The surface this binder covers is mostly the side of one target helix, where exposed leucine and valine give way to glutamines and glutamates and then to tyrosines, with a neighbouring helix along the edge. It belongs to a GST C-terminal domain-containing protein from Polyphaga.

Target sequence: MVVNIYKYLNPVATLLKVKLDNTKSDKAPNSTIINTVFTLLNKSNSALGPSNDLERVEIQQWIEYVLVYASHVDNVQNSKIVLKELNDVLALKTYLVSHRLTIADVLLFYVLVQLMDSLSTLEKEKYLHVCRWFDNLQQDESLRQKNKVVDFSSNFLATLVPARH

The binder is an 89-residue miniprotein that meets this surface with its first and third helices.

Starting sequence: GRSVRELIEELQSLQRELLDAPDDDPEPSDEFFEDVFERLEDLIDELGDSEEMKRLERIVKRYKARAKRLRKRYREERRERRRRRRRRR

Here is the predicted structure of the unmutated complex.
Amino acid sequence: MVVNIYKYLNPVATLLKVKLDNTKSDKAPNSTIINTVFTLLNKSNSALGPSNDLERVEIQQWIEYVLVYASHVDNVQNSKIVLKELNDVLALKTYLVSHRLTIADVLLFYVLVQLMDSLSTLEKEKYLHVCRWFDNLQQDESLRQKNKVVDFSSNFLATLVPARH
Amino acid sequence: GRSVRELIEELQSLQRELLDAPDDDPEPSDEFFEDVFERLEDLIDELGDSEEMKRLERIVKRYKARAKRLRKRYREERRERRRRRRRRR
Repeated sequence: MVVNIYKYLNPVATLLKVKLDNTKSDKAPNSTIINTVFTLLNKSNSALGPSNDLERVEIQQWIEYVLVYASHVDNVQNSKIVLKELNDVLALKTYLVSHRLTIADVLLFYVLVQLMDSLSTLEKEKYLHVCRWFDNLQQDESLRQKNKVVDFSSNFLATLVPARH
Repeated sequence: GRSVRELIEELQSLQRELLDAPDDDPEPSDEFFEDVFERLEDLIDELGDSEEMKRLERIVKRYKARAKRLRKRYREERRERRRRRRRRR
């Protein structure tokens, strides 16, 4: 299955205030796409980049996760695997890699917008940590951009996560 | 033993190899994956007890688990491609 990853890289480039190269191949090698992400971070001098080699390795693995698994969340079985893995990872963490927002969080946020918007109330309760993480990120208007605000104001989420805004 | 830096560089090399797997075949071979797994297991066996080494161990183990899932996915895609060829004949 061919995935147009540039759908998700365009909002990243907008957030970082840099131009994305005019490569429009649906079949760009995964390593080229990963290099593109790091090039964008370097051009922007962004704090979303890694601060050390361990963060760089982990961020690269999350970008790979997007390319291989998370970009296919329109498939129901794949979406359940992705949500479960992210929920487990985020159980005790505010962000995926660091104590701060990184490009891993940003990229996955854009990949997951449509999926998170489609979740039922029961699914939101099941994937509570992903929902908390997503809701936290979407409060930033510069990050959210043109995406709609997904509603997490169910009584369960409102009671468990006091106003953090 | 190797330094944390050298172990990170080996992991980065493995990640690039997995991402750039054979250009002429969209599904890397089982032998390719067995080499990747052996190298990841060697990395895990070499890791020590420092906080930095423990963090790298968690990163390597998660990557190994993902690589196992990726091989399973490529096996499924290979099987689907064979079925399509049979239907077209």

The structures here are computed, so every effect on binding is a prediction rather than a measurement. Each candidate adds substitutions to the template, the best design so far, and these carry forward only if it becomes the new template. Substituted positions always belong to the binder.

Q: In helix 1, Leu11 touches target Val57, Leu19 touches target Asn30, Ile34 and Glu64, and Asp20 hydrogen-bonds to target Ser31. Were the binder to carry L11F, L19M and D20A, how would it fare?

A: Likely on par with the template. Phe11 stays on Val57 and Met19 also reaches target Val68, while the Ser31 bond disappears. Small gains and losses may cancel.

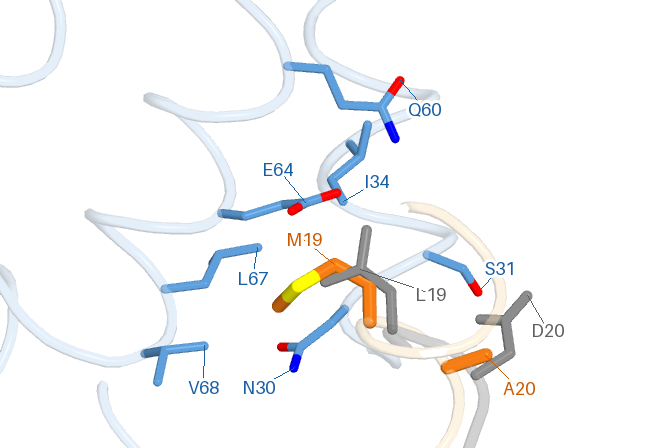
L19M and D20A near target Asn30, Ser31, Ile34 and Val68, with old side chains gray, new ones orange and target residues blue. Only one of the repeated predictions is pictured each time, with dashes for its possible hydrogen bonds; only those that persist from model to model count as bonds in the text.

Q: Binder Arg5 grazes target Asp53. In helix 3, Ile59 rests on target Glu58, and Tyr63 lies against target Gln61 and hydrogen-bonds to Glu64. Is R5Y with I59Q and Y63L a favourable change?

A: No, it is predicted to be unfavourable. Gln59 bonds to Gln61, but Leu63 has no polar tip and loses Glu64, a plausible cost.

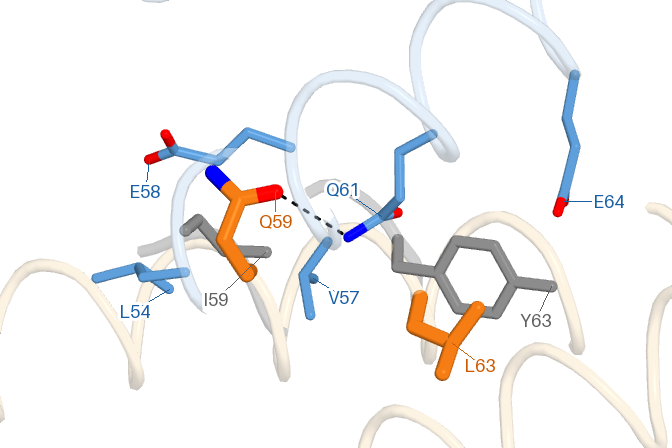
I59Q and Y63L near target Glu58, Gln61 and Glu64.

Q: Binder Arg66 lies along target Trp62 and Tyr65 and forms a salt bridge with Glu85, while the binder's loop residue Pro26 makes no lasting contact. How does R5K, L19M, P26E and R66W stack up?

A: Roughly level, by prediction. Tryptophan spreads across target Gln61, Trp62, Tyr65 and Tyr69, perhaps making up for the lost salt bridge.

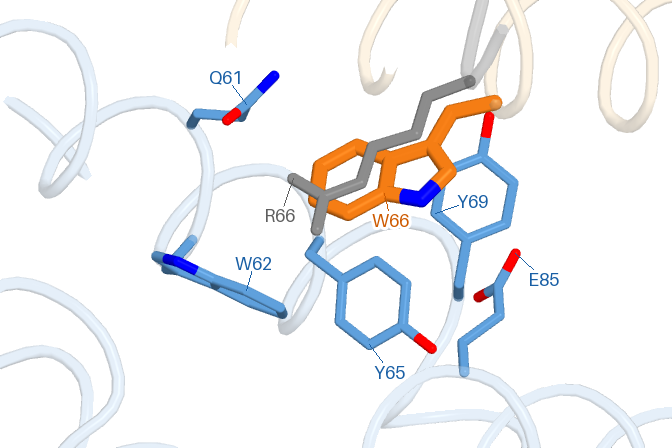
R66W near target Trp62, Tyr65, Tyr69 and Glu85.

Q: Beyond Arg66 and its salt bridge, binder Arg73 hydrogen-bonds to the backbone of target Val68. How would a binder with R66L and R73M fare?

A: Likely better, and it becomes the template. Leu66 settles against target Glu64, Tyr65, Val68 and Tyr69, while Met73 only brushes the surface. This largely nonpolar patch may prefer leucine to a long charged chain, though neither substitution is tested alone.

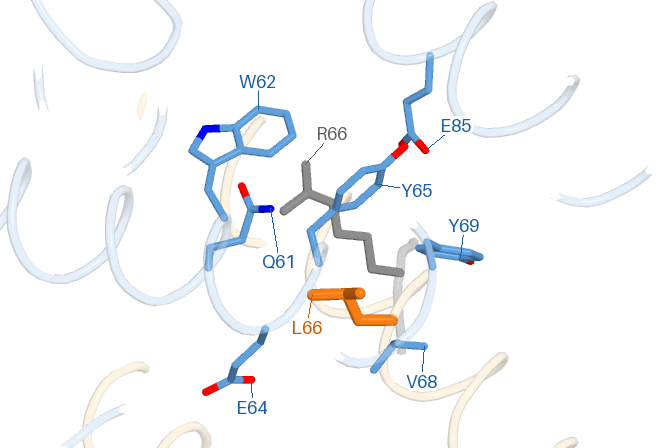
R66L near target Glu64, Tyr65, Val68 and Tyr69.

Q: Binder Arg55 touches target Leu54, pairs with Glu58 and bonds to the Val97 backbone. Binder Tyr63 bonds to target Gln61 and Glu64, while binder Met73 and Glu77 make little or no contact. Are R55Q, Y63M, M73F and E77R favourable together?

A: No, predicted binding is far worse. Gln55 still hydrogen-bonds to Glu58, but Met63 hardly reaches Gln61, and Phe73 and Arg77 find no partner. Losing the polar contacts at 63 is a likely contributor.

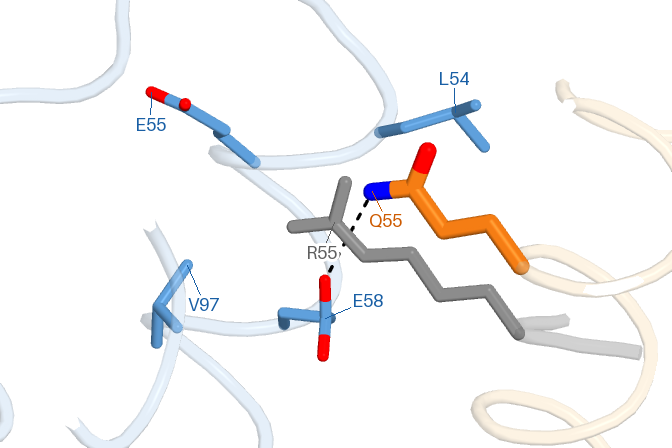
R55Q near target Leu54, Glu58 and Val97.

Q: In helix 1, Gln15 touches target Gln60 and bonds to the Val57 backbone, and Asp23 bonds to target Ser31. Binder Tyr63 spans target Gln61 and Glu64. How does the Q15F, D23E and Y63S candidate compare?

A: Far behind the template in the prediction. Phe15 trades its contacts for Glu64, Glu23 loses Ser31, and Ser63 reaches only Gln61. Hydrogen bonds vanish from both helices, which may explain the large drop.

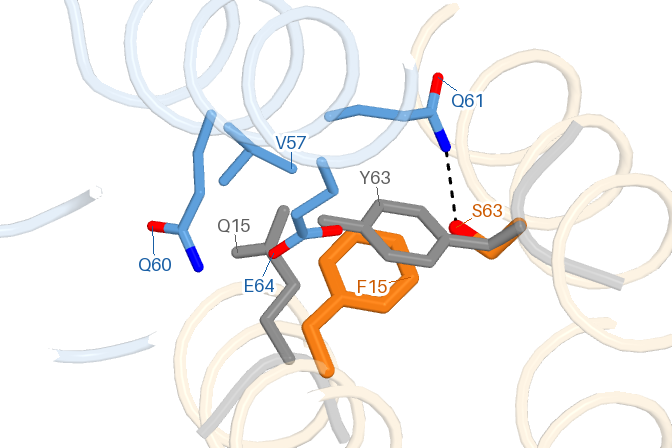
Q15F and Y63S near target Val57, Gln60, Gln61 and Glu64.

Q: Binder Arg62 pairs with target Glu58, bonds to Gln61 and leans on Trp62. Binder Gln12, Asp23 and Leu66 meet target Val57, Ser31 and the tyrosine patch, respectively. What would Q12F, D23V, R62Y and L66M do?

A: Likely make binding much worse. Phe12 and Val23 find some packing, but Tyr62 and Met66 scarcely meet the target, suggesting that the middle of helix 3 loses its hold.

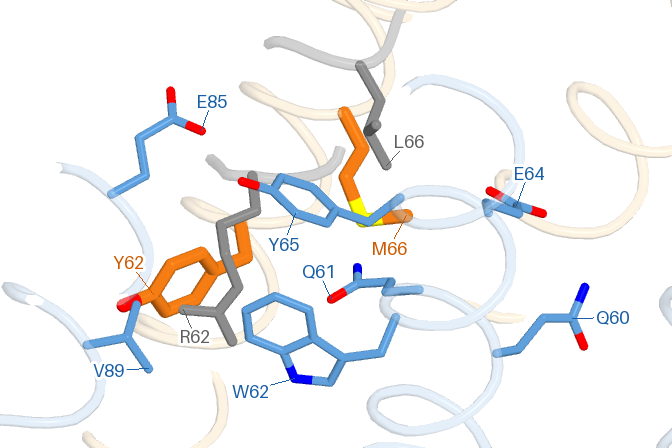
R62Y and L66M near target Gln61, Trp62, Glu64 and Tyr65.

Q: Binder Arg16 and Asp35, the latter in helix 2, have no steady partner. Binder Leu19 touches target Asn30, Ser31 and Ile34, and Tyr63 bonds to target Gln61 and Glu64. Is combining R16N, L19M, D35R and Y63Q favourable?

A: Yes, by prediction, and this is the new template. Asn16 gains a hydrogen bond to target Gln60, Met19 reaches Glu64, and Gln63 bonds to both of the tyrosine's partners. Arg35 stays off the interface. Amides can both donate and accept hydrogen bonds, which may suit this polar stretch, but the credit belongs to the set.

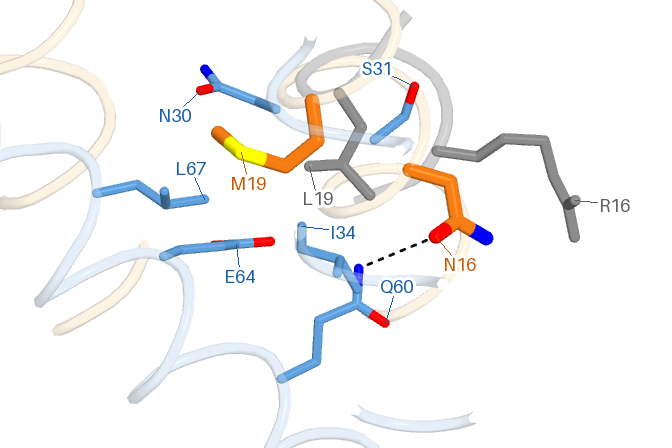
L19M and R16N near target Asn30, Ile34, Gln60 and Glu64.

Q: Binder Val4 makes no lasting contact, and Arg55 holds target Glu58 and the Val97 backbone. How does V4L with R55E stack up?

A: Roughly level in predicted binding. Glu55 loses both interactions and sits near the like charge of Glu58, yet still rests on target Leu54. Binder Ile8 also picks up target Val57. The salt bridge appears dispensable.

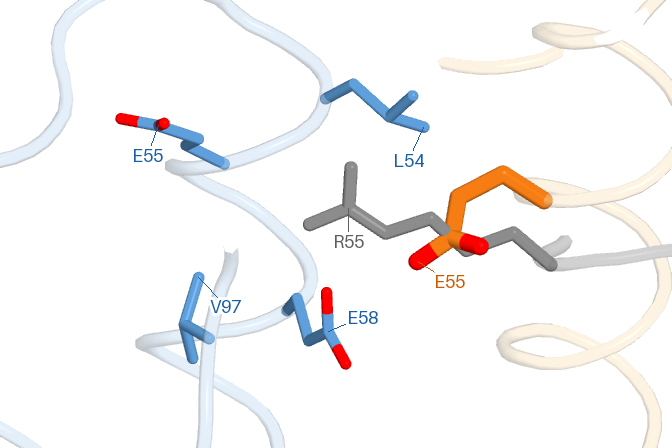
R55E near target Leu54, Glu58 and Val97.

Q: Binder Met19 touches target Asn30, Ile34 and Glu64, and Leu66 touches target Gln61, Tyr65 and Tyr69. How would the binder fare with M19K and L66M?

A: Likely on par with the template. Lys19 keeps Ile34 and hydrogen-bonds to target Asn35, while Met66 lies on target Glu64, Tyr65 and Val68. Both flexible chains seem to find adequate alternatives, so L66M alone probably doesn't explain the earlier large drop.

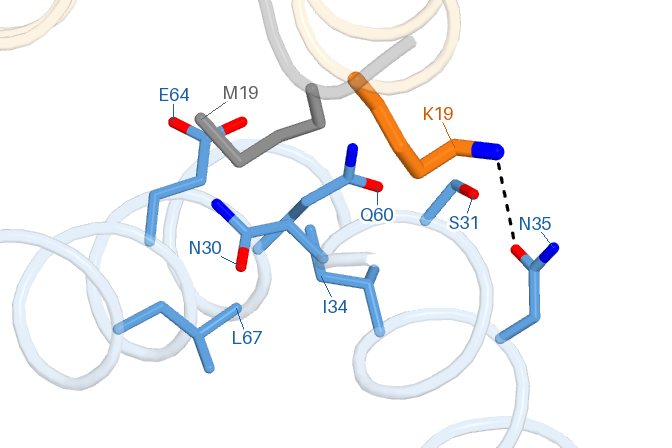
M19K near target Ser31, Ile34 and Asn35.

Q: Along helix 3, Arg55 pairs with target Glu58, Gln63 bonds to target Gln61 and Glu64, Leu70 grazes target Val68, and Met73 touches target Val68 and His72. Would R55M, Q63A, L70M and M73L be favourable?

A: No, the computed effect is unfavourable. Met70 rests on Val68 and Leu73 on His72, but Met55 and Ala63 give up their polar contacts. Since R55E is tolerated, the shortened side chain at 63 is the stronger suspect.

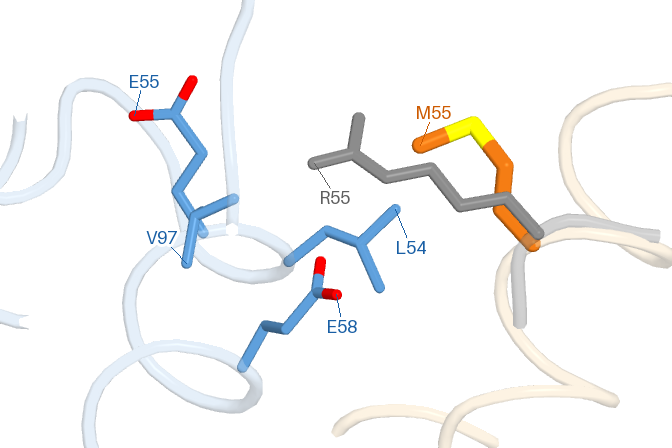
R55M near target Leu54, Glu58 and Val97.

Q: Binder Met19 sits by target Ile34, Arg62 engages target Gln61 and Trp62, and Arg69 lies on target Val68 and Tyr69. Where does a candidate with M19Q, R62I and R69F stand?

A: Far behind, as modelled. Gln19 keeps Ile34 and Phe69 keeps its predecessor's partners, but Ile62 loses both the Gln61 hydrogen bond and the Trp62 contact. Tyr62 loses these too, hinting that arginine's reach and polar tip matter.

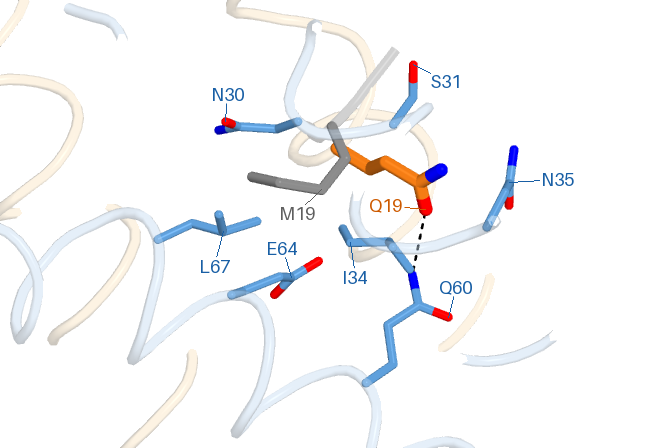
M19Q near target Ser31, Ile34 and Gln60.

Q: Binder Leu11 touches target Val57, while binder Glu38 and Arg85 are off the interface. Were the binder to carry L11F, E38D and R85Q, how would it do?

A: Likely about as well as the template. Phe11 again rests on Val57, and its larger ring apparently finds nothing extra to cover.

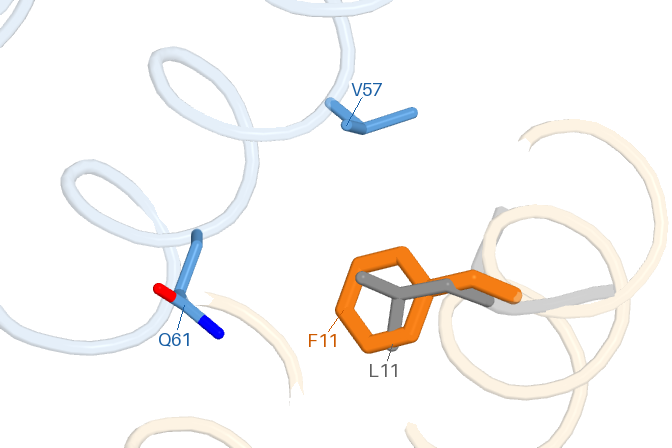
L11F near target Val57 and Gln61.

Q: Binder Gln63 bonds to target Gln61 and Glu64, and Leu66 touches target Gln61, Tyr65 and Tyr69. Binder Asp20 skims target Ser31, and binder Glu77 is unpaired. Is D20G with Q63W, L66I and E77Q favourable?

A: No, it is predicted to be strongly unfavourable. Trp63 bonds only to Glu64, and Ile66 loses Tyr69. A bulky ring and a differently branched chain may fit poorly, and glycine could loosen helix 1.

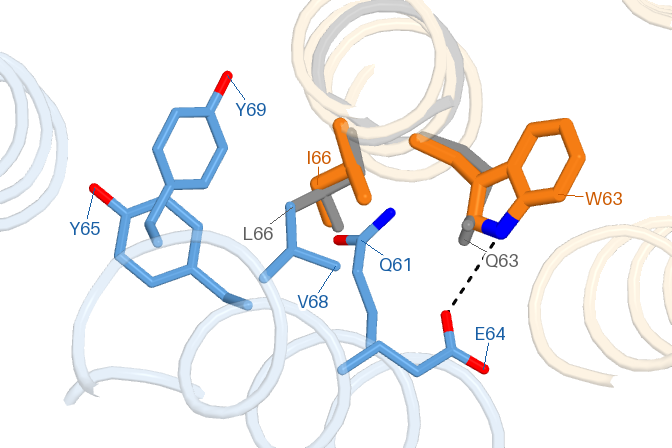
L66I and Q63W near target Gln61, Glu64, Tyr65 and Tyr69.

Q: Binder Gln15 lies across target Val57, Gln60 and Glu64, and Asp23 now touches target Pro29. How does Q15R with D23M measure up?

A: Behind the template in predicted binding. Arg15 gains a salt bridge to Glu64, but Met23 has no steady contact, and binder Leu11 and Gln12 come off Val57. The new charge pair may come at the expense of helix 1's seating.

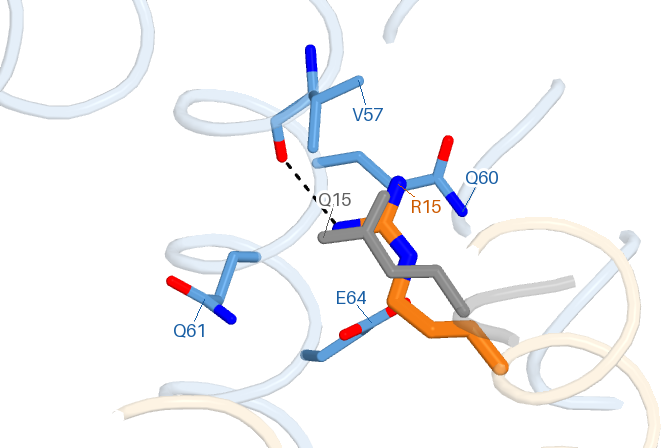
Q15R near target Val57, Gln60 and Glu64.

Q: Binder Pro22 in helix 1, and Met53 and Tyr74 in helix 3, make no lasting contact with the target. How would P22L, M53D and Y74L fare?

A: Likely better, and this candidate becomes the template. Leu22 only brushes target Asn30 and Val68, and the other two stay clear, but binder Asp23 gains hydrogen bonds to Asn30. Removing proline may let the end of helix 1 settle, though direct contacts don't reveal which substitution matters.

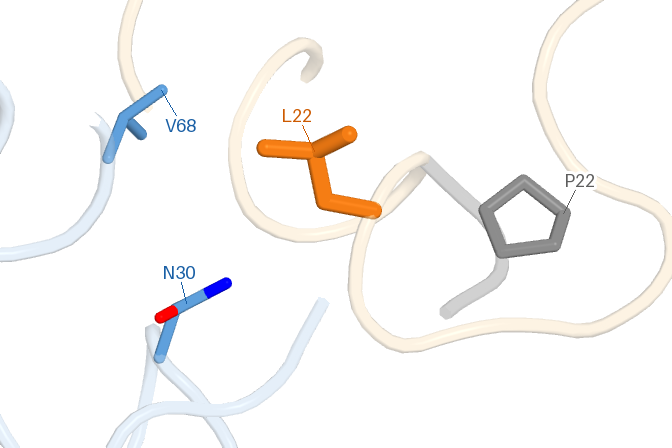
P22L near target Asn30 and Val68, with the old binder laid onto the new pose.

Q: Binder Met19 touches target Asn30, Ile34, Glu64 and Val68, Ile59 touches target Leu54 and Glu58, and Glu77 grazes target Met1. Are M19K, I59K and E77I favourable?

A: They are predicted to be neutral. Lys19 bonds to target Asn35, Lys59 pairs with Glu58, and Ile77 meets target Val2. These gains may be offset as binder Asn16 loses its hydrogen bond and binder Ile8 loses packing.

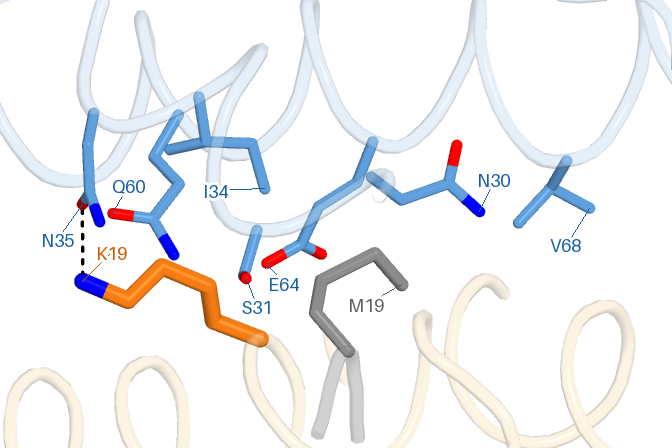
M19K near target Ser31, Ile34, Asn35 and Val68.

Q: Binder Leu56 and Ile59 both rest on target Leu54, and Leu22 skims target Asn30 and Val68. How does the L22G, L56F and I59L candidate stack up?

A: Behind the template, by prediction. Phe56 and Leu59 keep the same partners, but Gly22 makes no contact and binder Asp23 loses a hydrogen bond to Asn30. Glycine's flexibility may unsettle the end of helix 1.

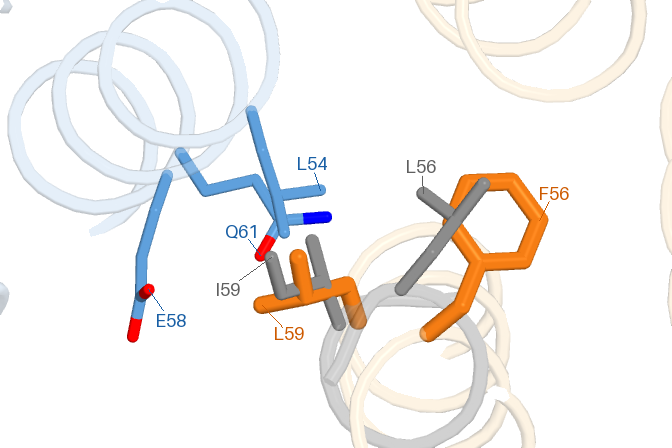
I59L and L56F near target Leu54, Glu58 and Gln61.

The best design overall carries R66L and R73M, then R16N, L19M, D35R and Y63Q, then P22L, M53D and Y74L. It is predicted to bind far better than the starting design, and its interface is modelled with confidence.

Final sequence: GRSVRELIEELQSLQNELMDALDDDPEPSDEFFERVFERLEDLIDELGDSEEDKRLERIVKRQKALAKRLRKMLREERRERRRRRRRRR

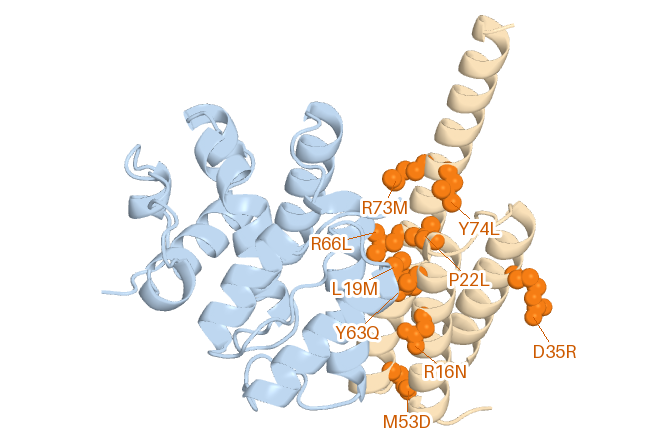
The final complex, with the target pale blue, the binder pale orange and side chains that differ from the start as orange spheres.

The predictions favour nonpolar packing at both ends of the target helix and hydrogen bonds between them. At one end, binder Ile8, Leu11, Leu56 and Ile59 cover target Leu54 and Val57. At the other, leucine at 66 fits target Tyr65 and Tyr69, supported by binder Arg69 and Met73. In the middle, the preference is for glutamine at 15 and 63, asparagine at 16 and arginine at 62, facing target Gln60, Gln61 and Glu64, although Gln63 bonds only to Gln61 in the final model. At the edge, it is for a long chain at 19 against target Ile34, a helix-friendly residue at 22, and aspartate at 23 bonding to target Asn30 and Ser31.

Because the substitutions come in groups, the warnings are inferences. The predictions argue against nonpolar, very short or oversized side chains at 63, against replacing Arg62, Gln15 or Asp23, and against glycine late in helix 1. They also give little reason to chase a new salt bridge at the cost of existing packing or hydrogen bonds.